# Antibody Fv edits against the restriction alleviation protein Lar

The target is Lar from Eubacteriales: MEIYEMIDLQDCPRCLGPSLLEEVDHGFYVTCMDCGCQSATFRYNNDEDKLEAAKKTAELWNTGKVIYTGYGD

The starting Fv, numbered sequentially along each chain: VH: QVQLVQSGAEVKKPGASVKVSCKASGYTFTGFNINWVRQAPGQGLEWMGWINPNDGRTNYAQKVQGRVTMTADTSTSTAYMDLRSLRSDDTAVYYCARRNMDNRYSWVYVWGQGTTVTVSS VL: DIVMTQTPLSLSVTPGQPASISCKSSQSIVYSNGRTDLYWYLQKPGQPPQLLIYKVSNRASGVPDRFSGSGSGTDFTLKISRVEAEDVGIYYCMQLYRTERTFGQGTKVEIK

Here is the predicted structure of the unmutated complex.
Amino acid sequence: MEIYEMIDLQDCPRCLGPSLLEEVDHGFYVTCMDCGCQSATFRYNNDEDKLEAAKKTAELWNTGKVIYTGYGD
Amino acid sequence: QVQLVQSGAEVKKPGASVKVSCKASGYTFTGFNINWVRQAPGQGLEWMGWINPNDGRTNYAQKVQGRVTMTADTSTSTAYMDLRSLRSDDTAVYYCARRNMDNRYSWVYVWGQGTTVTVSS
Amino acid sequence: DIVMTQTPLSLSVTPGQPASISCKSSQSIVYSNGRTDLYWYLQKPGQPPQLLIYKVSNRASGVPDRFSGSGSGTDFTLKISRVEAEDVGIYYCMQLYRTERTFGQGTKVEIK
Repeated sequence: MEIYEMIDLQDCPRCLGPSLLEEVDHGFYVTCMDCGCQSATFRYNNDEDKLEAAKKTAELWNTGKVIYTGYGD
Repeated sequence: QVQLVQSGAEVKKPGASVKVSCKASGYTFTGFNINWVRQAPGQGLEWMGWINPNDGRTNYAQKVQGRVTMTADTSTSTAYMDLRSLRSDDTAVYYCARRNMDNRYSWVYVWGQGTTVTVSS
Repeated sequence: DIVMTQTPLSLSVTPGQPASISCKSSQSIVYSNGRTDLYWYLQKPGQPPQLLIYKVSNRASGVPDRFSGSGSGTDFTLKISRVEAEDVGIYYCMQLYRTERTFGQGTKVEIK
């Protein structure tokens, strides 16, 4: 089962656009494909911790804890 | 008002590169990703990728991965799409688009006027 | 990647008659909570695409109620209950599951 099948992501807390779970450098964050805001990155050291890192960043996203620049519209 | 104005039509030979520009106005450029979509003559739409102008992060469609570079210049509020190693099947109208926030529940985009790229062999 | 397959690719409709367009995905595009990011666009001649339906069945602002969307899992349908002259153009489904946006091949709707 793929990591993304095991986590639930709400729409972007800023613009309601589509959310994307990204993996970089043994870590996960969530970003909006439309506005580009993102959650904090959680890293993992081994495959056993991979899913928990993804769940942690998804929790930040789903509770609206995101980093945003350039809001002006 | 939000506007996206693209560079003019290009004619290229196979193996060349093309760089299409998309100048944004009427909003804070770093506040939104720019998406690129193309449409070959008589064909459907094909999403190519997006760029986050704030930090330069990109996500490219698999079909063009390795041949495309998307960049943004925040000093001129301009996004660029550079497609290399052109083939005849890259002939298309290329569009940039940004999410419209007038009503964030509407999922509407502002589109550039399109840039025709013709690759003739 | 997720392939979206539309049928038919071309449709010639007598004014006032219904039309139905199918869009099938190569794998399920439904999240565990039921969320389904399946969209329908209309591209009228000489214009950029405009949104008709978002998230399977919701009409975008200003879209007439003769347009309706339905479906689940891998099978999705756009229906036009009564085709009018202004409805001519190319209809696309699009999905936003995970990492990529992919469109169907398009369905050209003409009046005949």

All structures and binding effects described here are model predictions, and none is an experimental finding.

## Heavy N33L/D102E

Heavy N33L/D102E is predicted to strengthen binding over the starting Fv. In CDR-H1, heavy N33 packs against target M33 and D34 and hydrogen-bonds to the backbone of target C32 and M33. Leucine gives up those side-chain bonds but extends the packing to target C35 and G36, while its backbone bond moves from target D34 to C35. In CDR-H3, heavy D102 has no lasting contact, whereas E102 bonds through its backbone to target D73.

Broader nonpolar contact may outweigh the polar losses, which include the salt bridge from heavy R57 to target E22, but neither edit can be credited alone. This mutant becomes the template, the running best on which edits are made and judged.

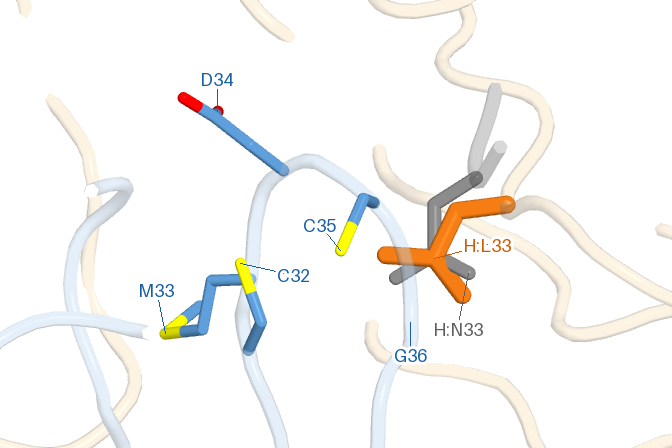
Heavy N33L beside target C32 through G36, with the old side chain gray, the new one orange and target residues blue. Only one of the repeated predictions is pictured each time, with dashes for its possible hydrogen bonds; the text follows the consensus of the predictions, so the two can differ.

## Heavy R99S

With heavy R99S, the modelled interaction gets much weaker. This CDR-H3 arginine forms a salt bridge with target D34, rests against target C15 and bonds to its backbone. The mutant has no reliable bound structure, but serine probably lacks both the reach and the charge for these contacts. The template keeps heavy R99.

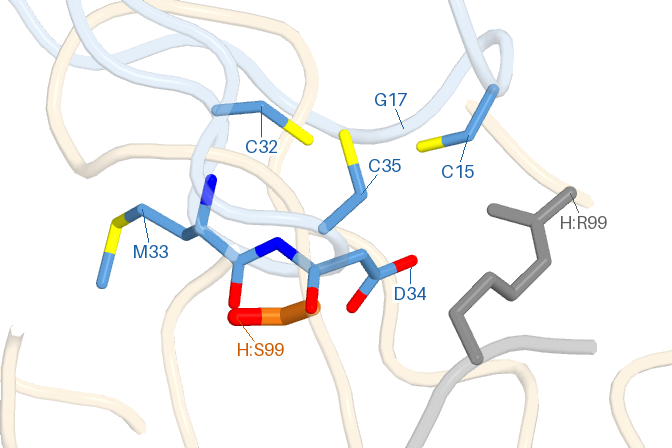
Heavy R99S laid onto the template's pose, near target C15, M33, D34 and C35.

## Heavy E102D/light L96G

Heavy E102D/light L96G is strongly disfavored by the calculation and is dropped. In the template, the heavy E102 backbone bonds to target D73, and light L96 in CDR-L3 lies against target P18 and M33. The mutant cannot be placed with confidence. Glycine removes a hydrophobic side chain and may loosen the loop, though the return to aspartate could also contribute.

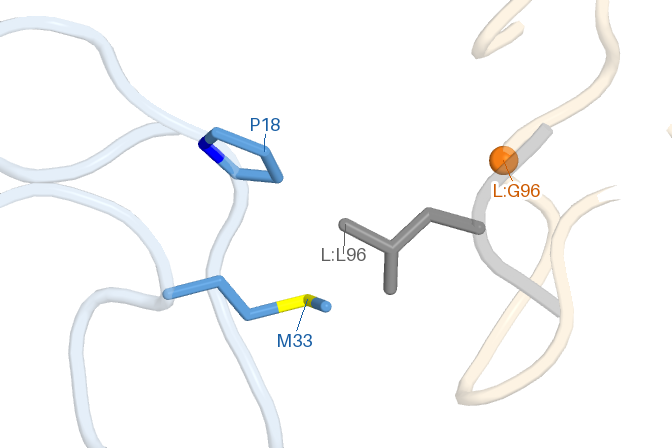
Light L96G with target P18 and M33.

## Heavy N100S/light R98W

Heavy N100S/light R98W is predicted to diminish binding sharply. Heavy N100 in CDR-H3 only grazes target D73, while light R98 in CDR-L3 both packs against and hydrogen-bonds to target Y4. A rigid indole may fit poorly where a flexible arginine sits, but no dependable pose emerges, and the effects of the edits cannot be separated. Neither is kept.

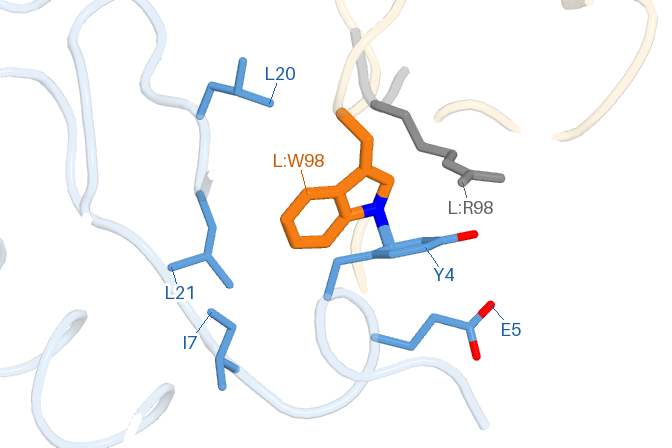
Light R98W among target Y4, E5, I7, L20 and L21.

## Heavy M101T

Heavy M101T is predicted to boost binding. The CDR-H3 methionine lies against target R14 and C15 and bonds through its backbone to target D73. Threonine loses the C15 contact, keeps the others and adds a side-chain hydrogen bond to D73. Neighboring heavy N100 now bonds to that aspartate too, suggesting that a short hydroxyl donor suits the target's acidic end better than a long thioether.

Elsewhere, heavy R57 gains packing with target V24 and heavy Y109 with target D34, while heavy D55 loses its bond to target Q38. The edit joins the template.

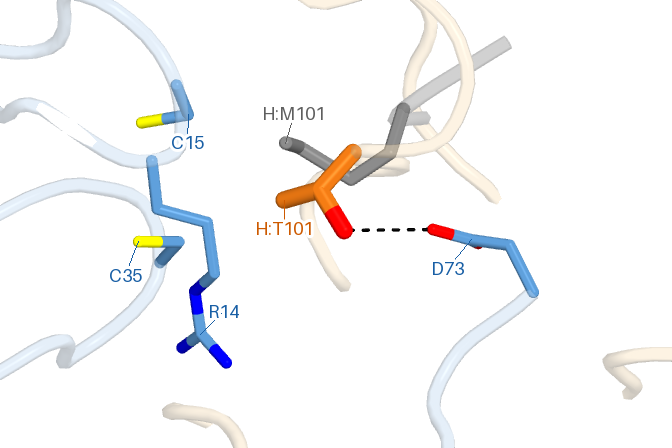
Heavy M101T with target R14, C15, C35 and D73.

## Heavy R98N/W107R

The modelled interaction gets weaker with heavy R98N/W107R, both in CDR-H3. Heavy R98 forms a salt bridge with target D73 and bonds to the target G72 backbone; asparagine holds neither. Heavy W107 covers target L16 and G17, whereas arginine offers a hydrogen bond to the L16 backbone instead. The pose shifts, and heavy Y27 and T28 lose contacts with target G72 and Y71. Lost charge pairing and lost aromatic packing may both matter, and the template stands.

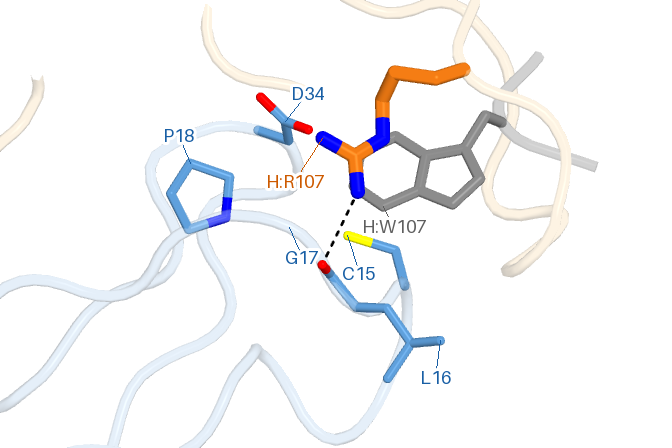
Heavy W107R near target C15 through P18 and D34.

## Heavy L33A/light N33P

Heavy L33A/light N33P is predicted to weaken binding greatly and is set aside. Heavy L33 spans target M33 through G36, and light N33 in CDR-L1 touches target D8. The mutant's placement is too uncertain to assign new contacts. Alanine would cover less surface than leucine, and proline could distort the light-chain loop, so either edit might be responsible.

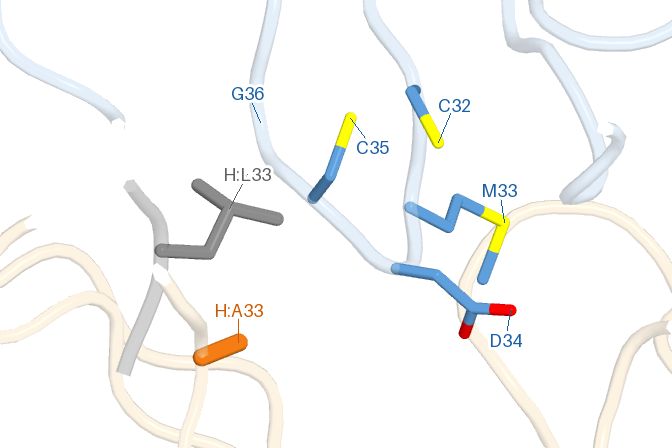
Heavy L33A beside target C32 through G36.

## Heavy R104K

The calculation strongly disfavors heavy R104K. The CDR-H3 arginine runs along target R14, C15 and L16 and hydrogen-bonds to the target P13 backbone. Lysine retains none of this and merely brushes target E5; light T99 also loses its packing with target L20. Since the charge is unchanged, the flat, hydrogen-donating guanidinium group seems to be what this site favors. Arginine stays.

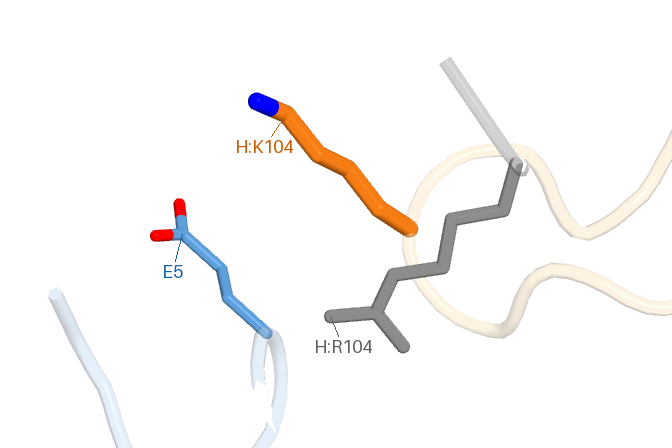
Heavy R104K near target E5, with the template laid onto the mutant's pose.

## Heavy T30S/L33I

Heavy T30S/L33I leaves predicted binding about the same. In CDR-H1, heavy T30 scarcely reaches target T69, and serine makes no stable contact. Isoleucine reproduces the leucine's packing across target M33 through G36 and its backbone bond to C35, suggesting that either branched shape fits. The template is unchanged.

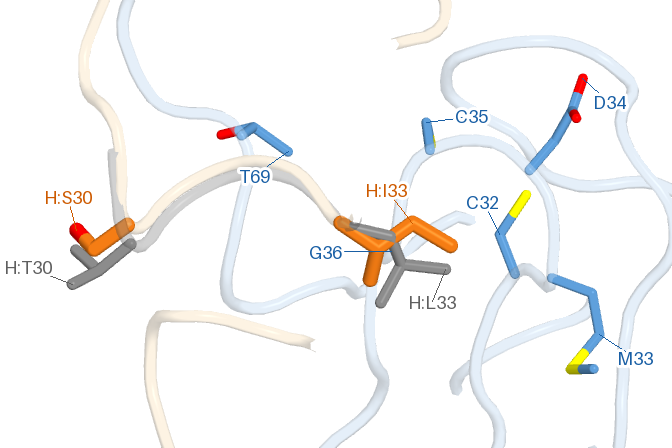
Heavy T30S/L33I with target C32 through G36 and T69.

## Light R35S/K55S

Light R35S/K55S makes the modelled interaction far weaker. Light R35 in CDR-L1 hydrogen-bonds to the side chain and backbone of target S19, and light K55 in CDR-L2 forms a salt bridge with target D11. The mutant adopts a different pose, with light S35 meeting target R14 and Y68, and light S55 meeting target Y71. Removing both positive charges near target D11 plausibly undermines the original arrangement. Both edits are discarded.

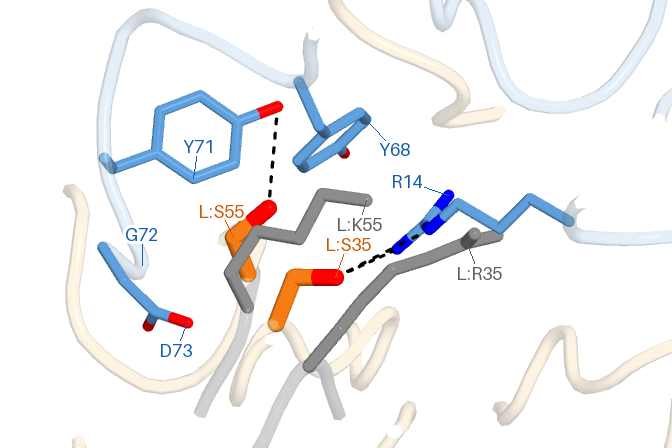
Light R35S/K55S near target R14, Y68 and Y71, with the template laid onto the mutant's pose.

## Heavy L33M/light R35Y

Heavy L33M/light R35Y is predicted to diminish binding severely and is not carried forward. The edits replace the leucine covering target M33 through G36 and the arginine bonded to target S19, and no trustworthy complex results. Unbranched methionine may pack less snugly, or tyrosine may be a poor substitute for a flexible cation; this mutant cannot distinguish the two.

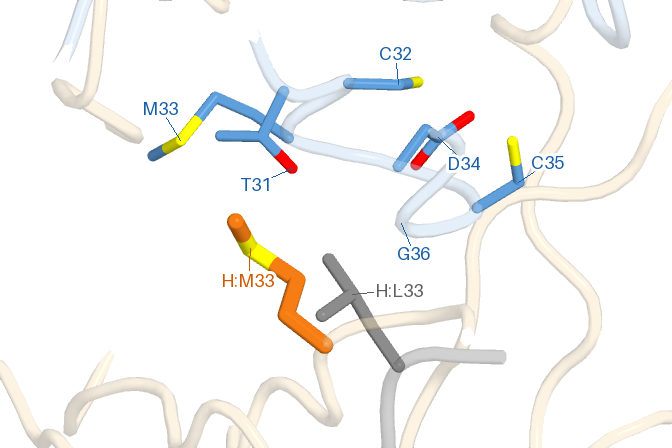
Heavy L33M laid onto the template's pose, beside target T31 through G36.

## Heavy R57K

With heavy R57K, the modelled interaction is essentially unchanged. The CDR-H2 arginine contacts target V24 and Y29 and hydrogen-bonds to the latter. Lysine keeps only the packing against Y29, which suggests that the other contacts contribute little. The template retains arginine.

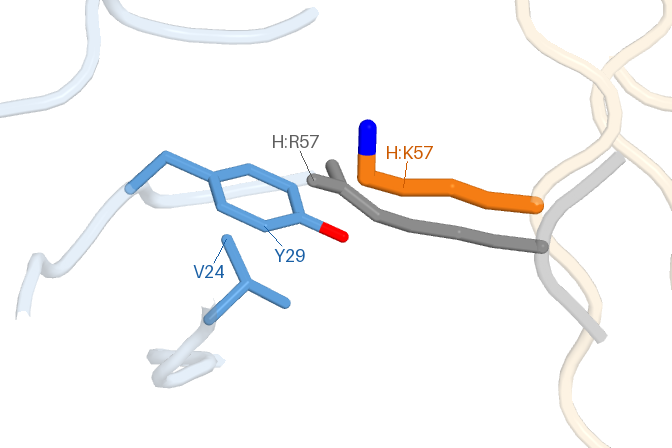
Heavy R57K with target V24 and Y29.

## Heavy L33F

Heavy L33F is heavily disfavored by the calculation. Leucine fits against target M33 through G36, close enough for a backbone bond to C35. Phenylalanine yields no convincing pose, perhaps because its ring is too large and rigid for that space. Hydrophobicity alone appears insufficient, and leucine stays.

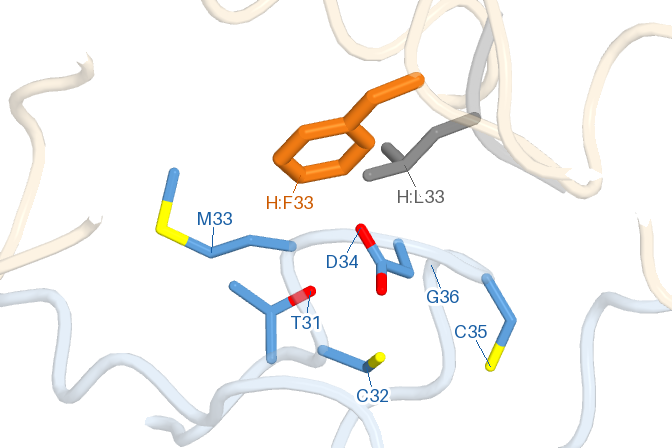
Heavy L33F beside target T31 through G36.

## Heavy N100D

Heavy N100D is predicted to weaken binding. The asparagine hydrogen-bonds to target D73, whereas aspartate has no persistent target contact. Swapping an amide donor for a carboxylate probably turns attraction into repulsion. Heavy T28 also loses its backbone pairing with target Y71, and a new salt bridge from light R35 to target D11 apparently does not compensate. The edit is dropped.

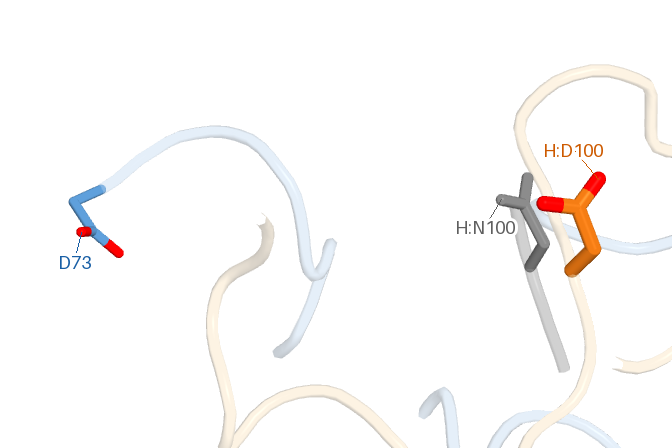
Heavy N100D with target D73.

## Heavy G31S

The modelled interaction gets much weaker with heavy G31S. This CDR-H1 glycine bonds through its backbone to target R14; serine keeps that bond and adds one to the target T69 backbone. Elsewhere, contacts disappear between heavy R57 and target V24, heavy N100 and target D73, and light N33 and target D8. The local contacts do not explain the drop, though a side chain here may disturb how the Fv sits. Glycine is retained.

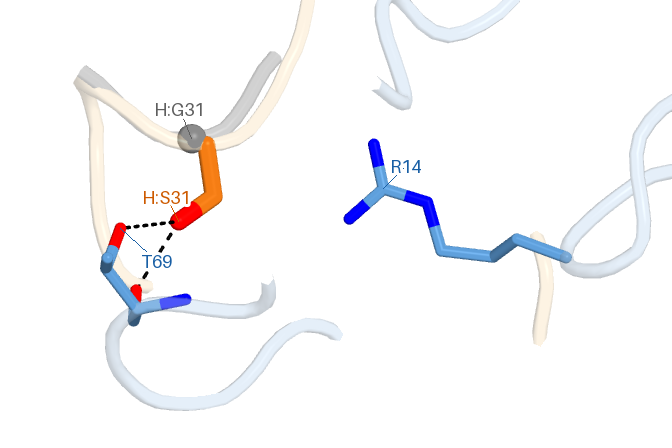
Heavy G31S with target R14 and T69.

## Heavy R104S

Heavy R104S is predicted to weaken binding drastically and is not adopted. No reliable pose is found, and serine is presumably too short to reach the target P13 backbone or lie along target R14 through L16. Together with the lysine mutant, this points to a need for both arginine's length and its head group.

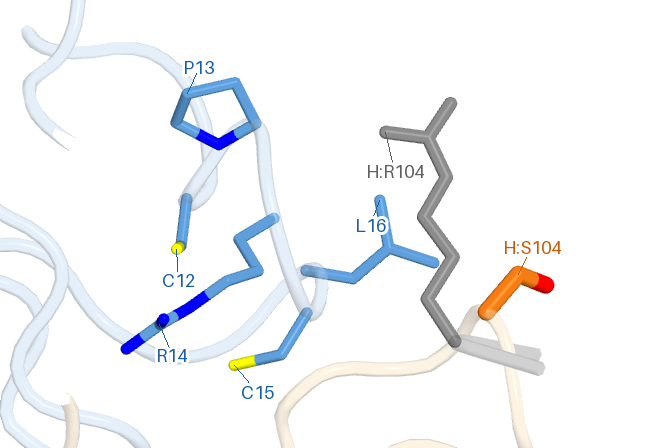
Heavy R104S laid onto the template's pose, beside target C12 through L16.

## Light R35K/L96I

Light R35K/L96I is favored by the calculation. Light K35 exchanges the arginine's hydrogen bonds with target S19 for a salt bridge to target D11, joining light K55 there. Light I96 keeps the leucine's contact with target P18 but loses that with target M33, while heavy T101 gains packing against target C35. Better charge pairing is a plausible cause, although neither edit is tested alone. Both enter the template.

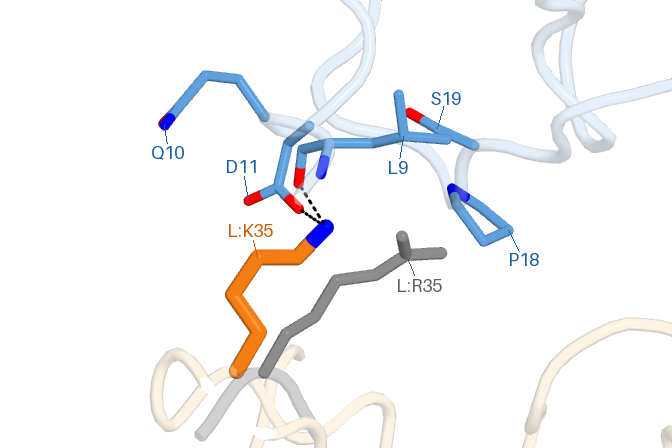
Light R35K among target L9, Q10, D11, P18 and S19.

## Heavy N33L/M101T/D102E with light R35K/L96I

The best design overall carries these edits and is predicted to bind far more strongly than the starting Fv.

Its sequence: VH: QVQLVQSGAEVKKPGASVKVSCKASGYTFTGFLINWVRQAPGQGLEWMGWINPNDGRTNYAQKVQGRVTMTADTSTSTAYMDLRSLRSDDTAVYYCARRNTENRYSWVYVWGQGTTVTVSS VL: DIVMTQTPLSLSVTPGQPASISCKSSQSIVYSNGKTDLYWYLQKPGQPPQLLIYKVSNRASGVPDRFSGSGSGTDFTLKISRVEAEDVGIYYCMQIYRTERTFGQGTKVEIK

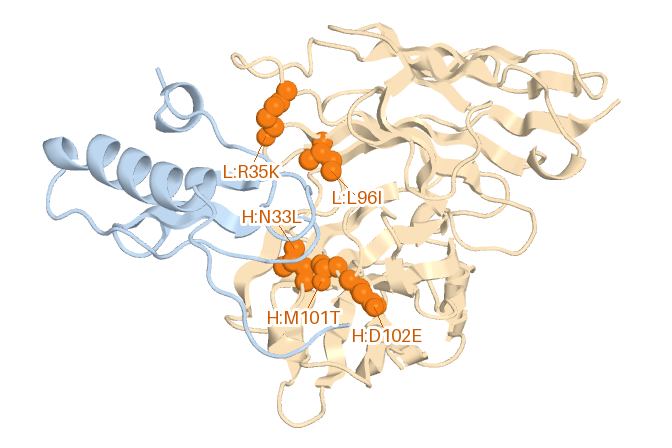
The final complex, with the target pale blue, the binder pale orange and side chains that differ from the start as orange spheres.

## What Lar wants from a binder

The predictions favor a CDR-H3 that engages target P13 through L16 and D34 with arginines at heavy 99 and 104. Serine at either position, or lysine at 104, is very costly. At target D73, they favor hydrogen-bond donors, namely heavy N100 and T101, alongside the salt bridge from heavy R98. An acid at heavy 100 is best avoided.

In CDR-H1, the calculation prefers glycine over serine at heavy 31 and a medium-sized, branched hydrophobe at heavy 33, facing target M33 through G36. Leucine or isoleucine fits there, while phenylalanine does not. Heavy 57 in CDR-H2 is more forgiving and accepts lysine.

The remaining preferences come from paired edits and are less certain. They point to positive side chains at light 35 and 55 near target D11, an aliphatic residue at light 96 against target P18, arginine at light 98 beside target Y4, and tryptophan at heavy 107 over target L16 and G17. Mutants that trim the light-chain contacts at 35, 55 or 96 to serine or glycine are predicted to bind much more weakly.